The site on GrpE, a nucleotide exchange factor from Bacteroidota, poses a mixed chemical problem: a binder must cover exposed nonpolar side chains while accommodating the acidic and basic groups beside them, many on loops. Here a nanobody is varied one replacement at a time, and each design is compared with the best so far, called the template. All structures and binding effects are computed, and none has been tested by experiment.

Target sequence: MIAIINQVFEIQQKLQQRGDTIADRNFKRIYHEFETLGYNVIDPAGRDYKETDTDIEATLSGGLSTGMKITRVLKPIIYQADSGLQPLLVQKGIVIAEGEQK

Starting nanobody: ELQLVESGGGLVQAGGSLTVSCAASGFTGKTIFQGWSRQAPGKERELVAGILLSGTTNYADTVKGRFTISRDNAKNTLYLQMNSLKPEDTAMYYCARWVIDSASPRFIDYWGQGTQVTVSG

Predicted starting complex, target first:
Amino acid sequence: MIAIINQVFEIQQKLQQRGDTIADRNFKRIYHEFETLGYNVIDPAGRDYKETDTDIEATLSGGLSTGMKITRVLKPIIYQADSGLQPLLVQKGIVIAEGEQK
Amino acid sequence: ELQLVESGGGLVQAGGSLTVSCAASGFTGKTIFQGWSRQAPGKERELVAGILLSGTTNYADTVKGRFTISRDNAKNTLYLQMNSLKPEDTAMYYCARWVIDSASPRFIDYWGQGTQVTVSG
């Protein structure tokens, strides 16, 4: 399941980079089906980067600086609502964080 | 403005029953989990019951068959019915809500202040 989610996310990112919206409704439906199967997928793009975040693994482009944001998402954050008591983090987001560039 | 308020705790005899409630207000994100944790003196906090967005319910082995979690979405209230209570169930009971916030895309957990349940005998 995780590998399938990652491929869907990658395809969506490639279409977004081209400005192509032809499949937007299909992606919304697919993510809904993932939720029905117990998977919640979070795209952390645009979020402030904090060293204390436990839901991502970040590469710091240009080194550590203030005001860093997540600018690229290579893999999404995935929580699984399994048969246990609570949702589990089953994939940390793999991201690139950048500070303000001049 | 985000609040989780527990109520219904108290003193009850072993073998007795008690229902605790959790009223929620001010939540605007997508709730993916609602649940109950407990903490006895000198012990670590443990999750005892949860209900998922789908309505699927889950329980810790220590309470299975004795506790029932439910919710009333119209009243925005979560319940825990506790039957066949034992002295070991004595604890502070906390409700929790896990939310996906779309504005800072991340998972956020919220907790109430707790309600005391004491089982004597």
């Amino acid at each position: 399941m995780i590998a399938i989610i990652n491929q869907v996310f990658e395809i969506q990112q490639k279409l977004q980079q081209r400005g192509d919206t032809i499949a937007d409704r299909n992606f919304k439906r697919i993510y809904h089906e993932f939720e029905t199967l117990g998977y919640n997928v979070i795209d952390p793009a645009g979020r402030d980067y904090k060293e204390t975040d436990t839901d991502i693994e970040a590469t710091l482009s240009g080194g550590l600086s203030t005001g860093m944001k997540i600018t690229r998402v290579l893999k999404p954050i995935i929580y699984q609502a399994d048969s246990g008591l609570q949702p589990l983090l089953v994939q940390k987001g793999i991201v690139i964080a950048e500070g303000e560039q001049k | 403005e985000l609040q989780l308020v527990e109520s219904g705790g108290g003193l009850v005899q072993a073998g007795g029953s008690l229902t605790v409630s959790c009223a929620a207000s001010g939540f605007t994100g997508k709730t993916i989990f609602q649940g109950w944790s407990r903490q006895a003196p000198g012990k670590e906090r443990e999750l005892v019951a949860g209900i998922l967005l789908s309505g699927t319910t889950n329980y810790a082995d220590t309470v299975k068959g004795r506790f029932t979690i439910s919710r009333d979405n119209a009243k925005n209230t979560l319940y825990l019915q506790m039957n066949s209570l034992k002295p070991e169930d004595t604890a502070m009971y906390y409700c929790a809500r896990w939310v996906i916030d779309s504005a800072s895309p991340r998972f956020i957990d919220y907790w109430g202040q707790g309600t005391q349940v004491t089982v004597s005998g």

Numbering is sequential along each chain, not an antibody scheme. Residues belong to the nanobody unless marked as the target's.

## Design 1: Y59A

Problem: Y59, in CDR2, only grazes target L85. What does Y59A do?

Solution: Predicted binding is about the same, and the template stays. Alanine also grazes target L85, so the ring seems to contribute little.

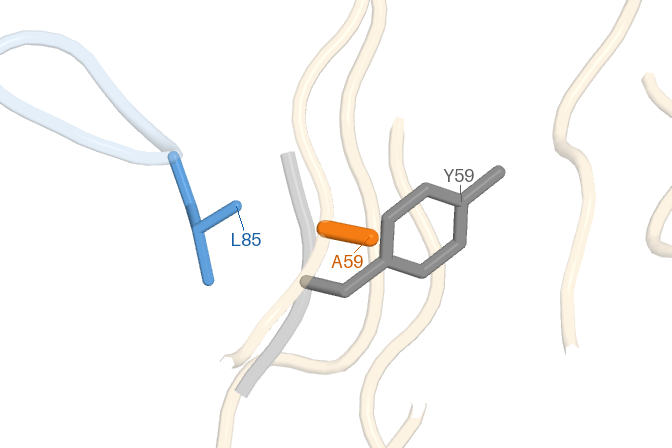
Y59A near target L85, with the old side chain gray, the new one orange and target residues blue. Throughout, dashed lines are the polar contacts of just the one model drawn; the description keeps to bonds found in a majority of the models.

## Design 2: I32L

Problem: I32, in CDR1, rests against target N40 and P87. How does its isomer fare in I32L?

Solution: The design is predicted to bind more weakly and is set aside. Leucine keeps target N40 but loses P87, suggesting that side-chain shape matters here.

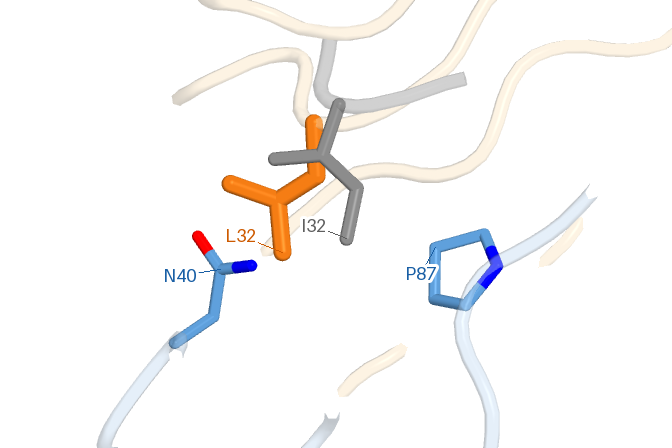
I32L with target N40 and P87.

## Design 3: L52A

Problem: L52, in CDR2, contacts target A81 and P87. What follows from L52A?

Solution: This design is predicted to bind far more tightly and becomes the template. Alanine meets target A81 and D82. Although some contacts disappear, F33 reaches target A81, L53 reaches target E35, and T56 hydrogen-bonds to target D82. Less bulk probably lets CDR2 settle closer.

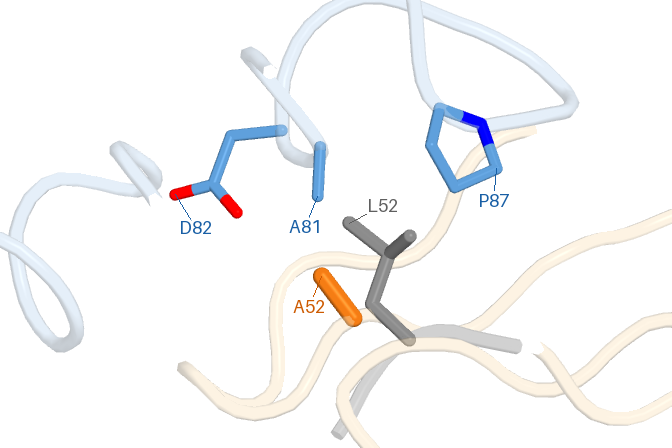
L52A with target A81, D82 and P87.

## Design 4: Y59W

Problem: Y59 still just brushes target L85. Does the larger ring of Y59W matter?

Solution: Modelled binding hardly changes, so tyrosine stays. Tryptophan engages target L85 no further, and L53 loses target E35. Position 59 appears peripheral.

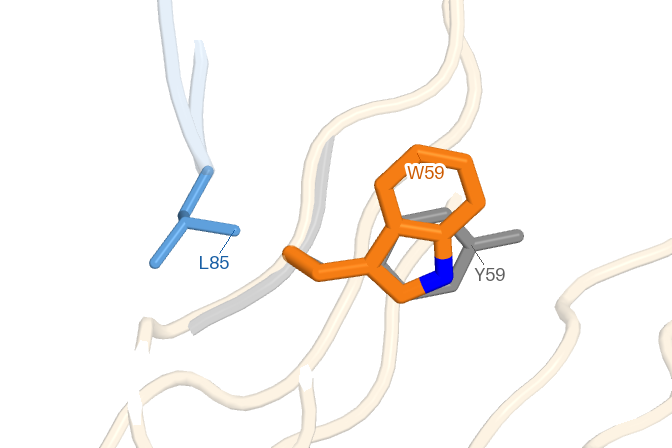
Y59W beside target L85.

## Design 5: P105G

Problem: P105, in CDR3, touches target P44 and R47, and its backbone hydrogen-bonds to the latter. What does P105G do?

Solution: The design is predicted to bind about as tightly, and proline stays. Glycine only skims target I42 and R47, but R106 gains a hydrogen bond to the backbone of target D48, which may compensate.

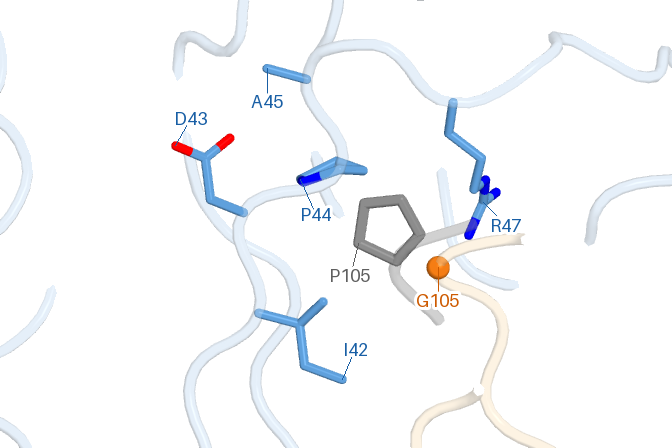
P105G with target I42, P44 and R47.

## Design 6: I100V

Problem: I100, in CDR3, lies against target I42. What happens when I100V removes one carbon?

Solution: Predicted affinity holds level, and the template stands. Valine still reaches target I42, so the extra carbon seems dispensable.

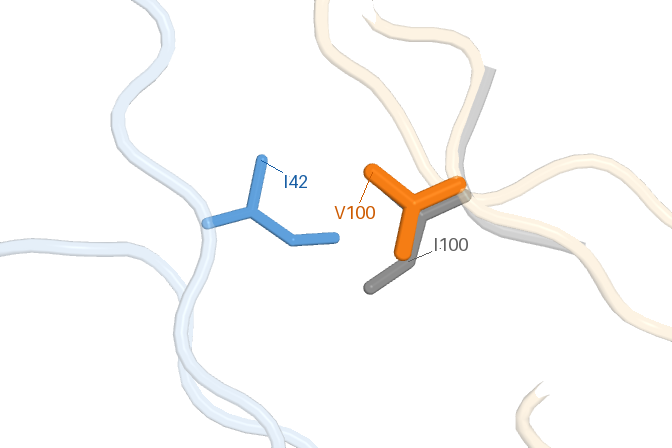
I100V beside target I42.

## Design 7: T56V

Problem: T56, in CDR2, touches and hydrogen-bonds to target D82. What if T56V swaps its hydroxyl for a methyl?

Solution: Little change in binding is predicted, and threonine stays. Valine keeps the contact without the hydrogen bond, which may be worth little in competition with water.

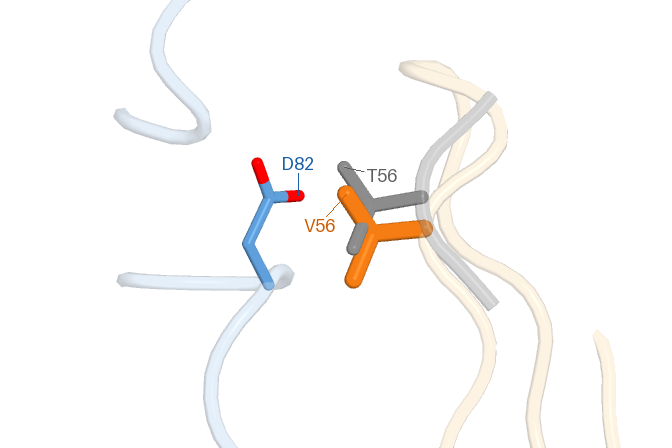
T56V beside target D82.

## Design 8: G50I

Problem: G50, in CDR2, makes glancing contact with target L85. What does adding a side chain through G50I do?

Solution: The nanobody is predicted to bind far more weakly, so glycine stays. Isoleucine contacts target L85, but F33 loses target L85 and Q86, and A52 loses target A81. The added bulk probably wedges this target loop away.

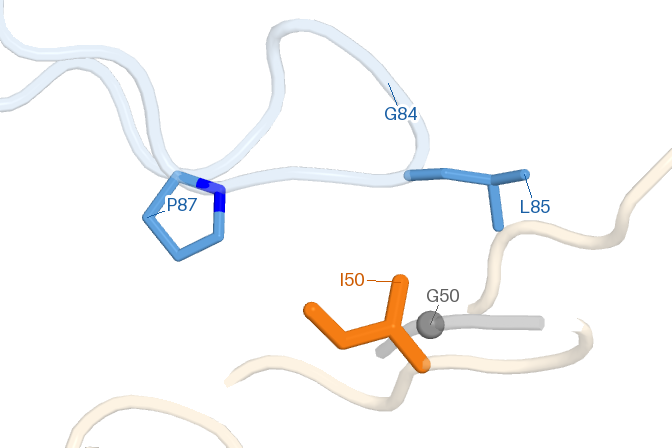
G50I with target G84, L85 and P87.

## Design 9: L53Y

Problem: L53, in CDR2, leans on target E35. How does L53Y fare?

Solution: Computed binding is much the same, and leucine stays. Tyrosine finds no lasting partner on the target, suggesting that leucine's contact matters little.

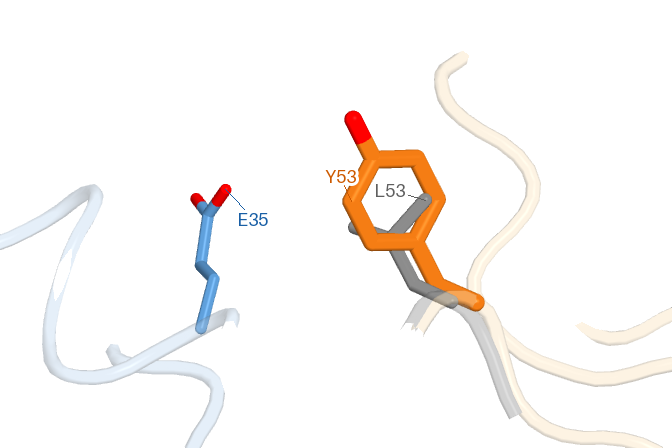
L53Y near target E35.

## Design 10: S54T

Problem: S54, in CDR2, touches target T36 and hydrogen-bonds to target D82. What does the extra methyl of S54T do?

Solution: The design is predicted to bind more tightly, and S54T joins L52A in the template. Threonine keeps target T36, but in this model both it and N58 lack their hydrogen bonds to target D82. The contacts do not explain the gain.

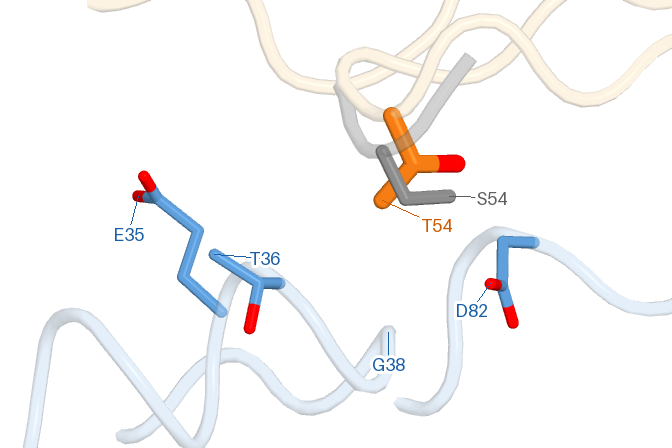
S54T with target T36 and D82.

## Design 11: I32V

Problem: In this template, I32 contacts target N40. What follows from I32V?

Solution: Predicted binding is essentially unchanged, so isoleucine stays. Valine holds target N40, which I100 and F107 now also touch. Unlike leucine, valine shares isoleucine's branching at the beta carbon, which may be what this position needs.

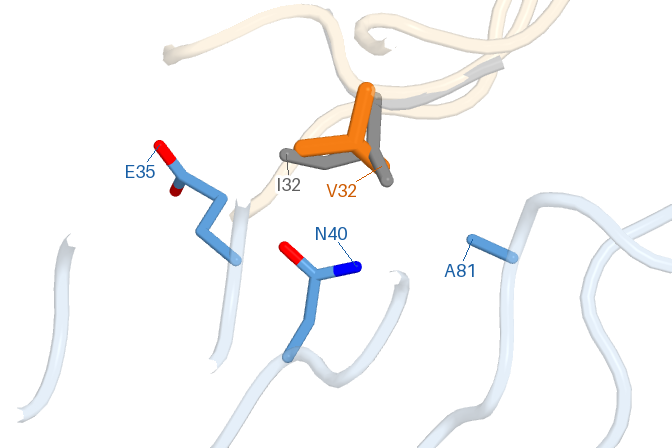
I32V with target E35, N40 and A81.

## Design 12: R106N

Problem: R106, in CDR3, forms a salt bridge with target D53 while lying against the like-charged target R47. How does the neutral replacement R106N fare?

Solution: It is predicted to bind more weakly and is dropped. Asparagine hydrogen-bonds to target R47 but loses target D53. The salt bridge apparently outweighs any repulsion between the arginines.

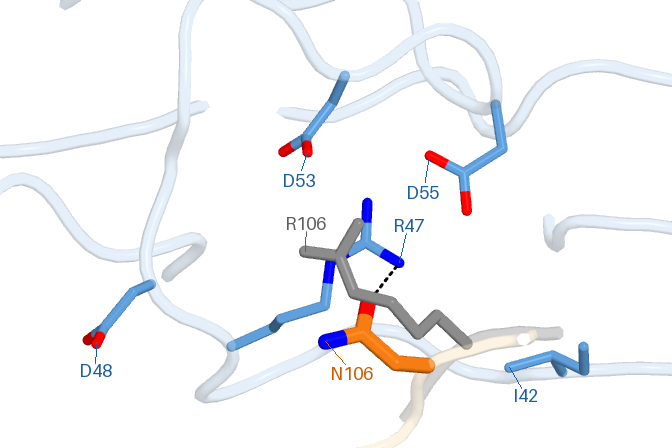
R106N with target R47 and D53.

## Design 13: N58Y

Problem: N58, in CDR2, touches target G84 and hydrogen-bonds to its backbone. What does N58Y do?

Solution: Weaker binding is predicted, so asparagine stays. Tyrosine spreads across target D82 through L85 and bonds to the backbone of target D82 instead. The broader contact may not repay the loss of asparagine's compact polar fit.

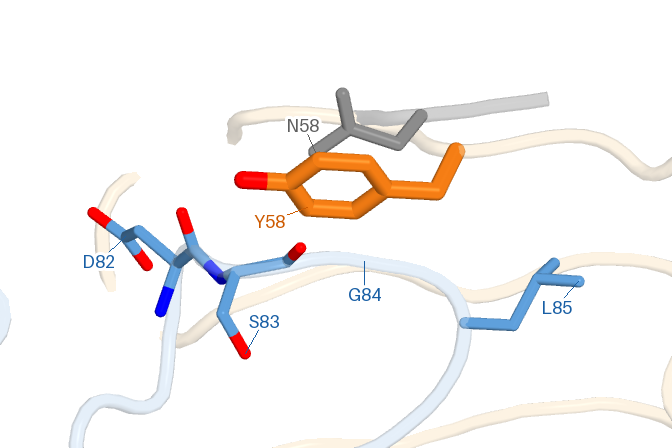
N58Y with target D82, S83, G84 and L85.

## Design 14: R106Y

Problem: R106 pairs with target D53 and lies along target R47. What happens with the aromatic replacement R106Y?

Solution: This design is predicted to bind more weakly, and arginine stays. Tyrosine touches both partners and hydrogen-bonds to target D53. With two neutral replacements falling short, the positive charge seems important.

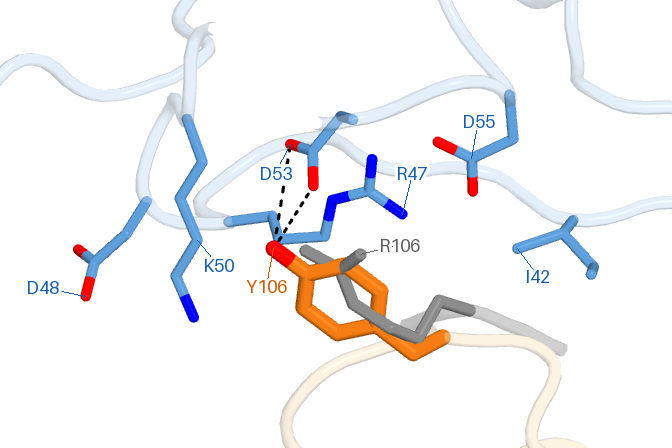
R106Y with target R47 and D53.

## Design 15: F107L

Problem: F107, in CDR3, sits against target I42, Y79 and P87. What is the effect of F107L?

Solution: The nanobody is predicted to bind more tightly, and F107L enters the template. Leucine keeps target Y79 and P87 but leaves I42, while N58 regains its hydrogen bond to the backbone of target D82. A smaller nonpolar group may let the interface seat better.

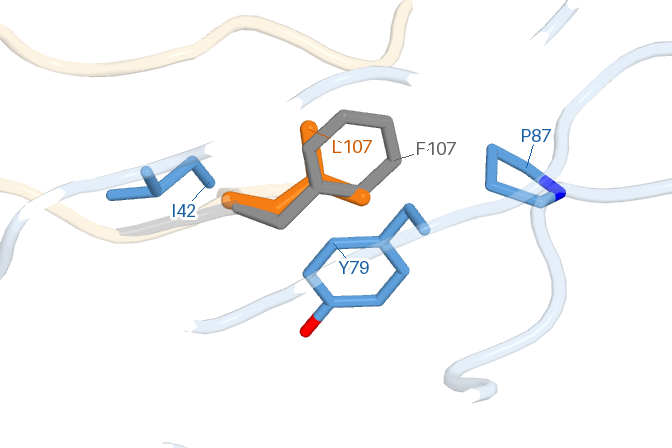
F107L with target I42, Y79 and P87.

## Design 16: P105D

Problem: P105 touches target R47 and hydrogen-bonds to it through the backbone. What does the negative charge of P105D bring?

Solution: Modelled binding weakens, so proline stays. Aspartate only grazes target I42, D43, R47 and D55, forming no salt bridge. Since glycine is tolerated, repulsion from the target's aspartates is a likelier cause than losing proline.

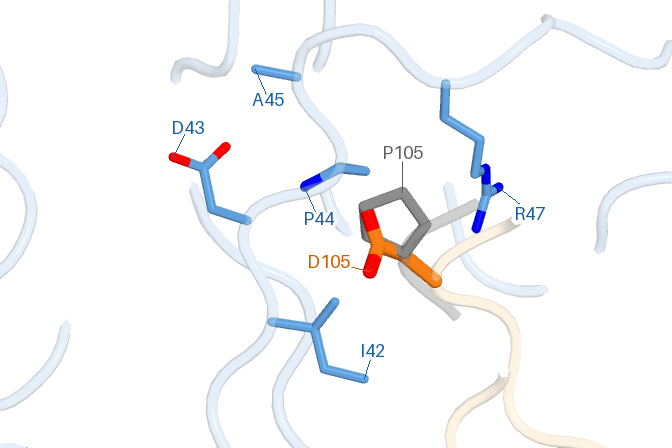
P105D with target I42, D43 and R47.

## Design 17: T56K

Problem: T56 rests on target D82. What does the positive charge of T56K do?

Solution: Predicted binding stays about level, and the template stands. Lysine touches target D82 without a salt bridge, while T54 loses the hydrogen bond it makes to that residue in the template. Position 56 seems tolerant of varied chemistry.

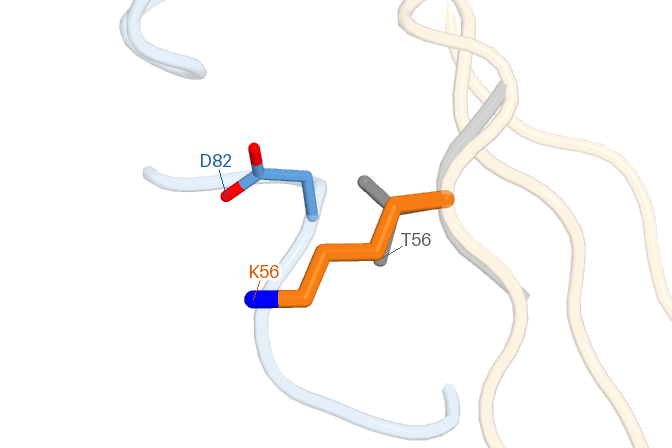
T56K beside target D82.

## What this target wants

The best design is L52A+S54T+F107L. It is predicted to bind far more tightly than the starting nanobody, and its interface is modelled with confidence.

Final sequence: ELQLVESGGGLVQAGGSLTVSCAASGFTGKTIFQGWSRQAPGKERELVAGIALTGTTNYADTVKGRFTISRDNAKNTLYLQMNSLKPEDTAMYYCARWVIDSASPRLIDYWGQGTQVTVSG

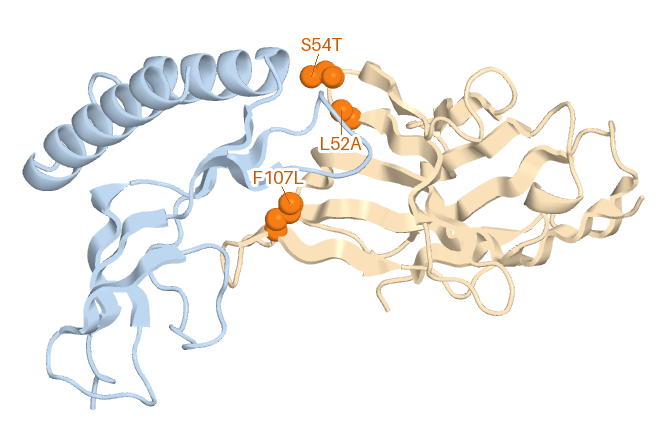
The final complex, with the target pale blue, the nanobody pale orange and the side chains of L52A+S54T+F107L as orange spheres.

In the model, F33, L47 and W98 hold the target loop around L85, Q86 and P87. I32, I100 and L107 cover target N40, I42 and Y79, respectively, while K30 and R106 form salt bridges with target E35 and D53. K30, F33, L47 and W98 are never varied, so their roles rest on contacts alone.

Against the target loop, the predictions favor a compact CDR2: glycine at 50, alanine at 52, threonine at 54, and asparagine at 58 to bond with the target backbone. Elsewhere they favor a beta-branched nonpolar residue at 32, arginine at 106, and leucine over phenylalanine at 107. Positions 53, 56, 59 and 100 tolerate the replacements tried. The predictions argue against bulk at 50, 52 or 58, leucine at 32, aspartate at 105 and loss of the charge at 106.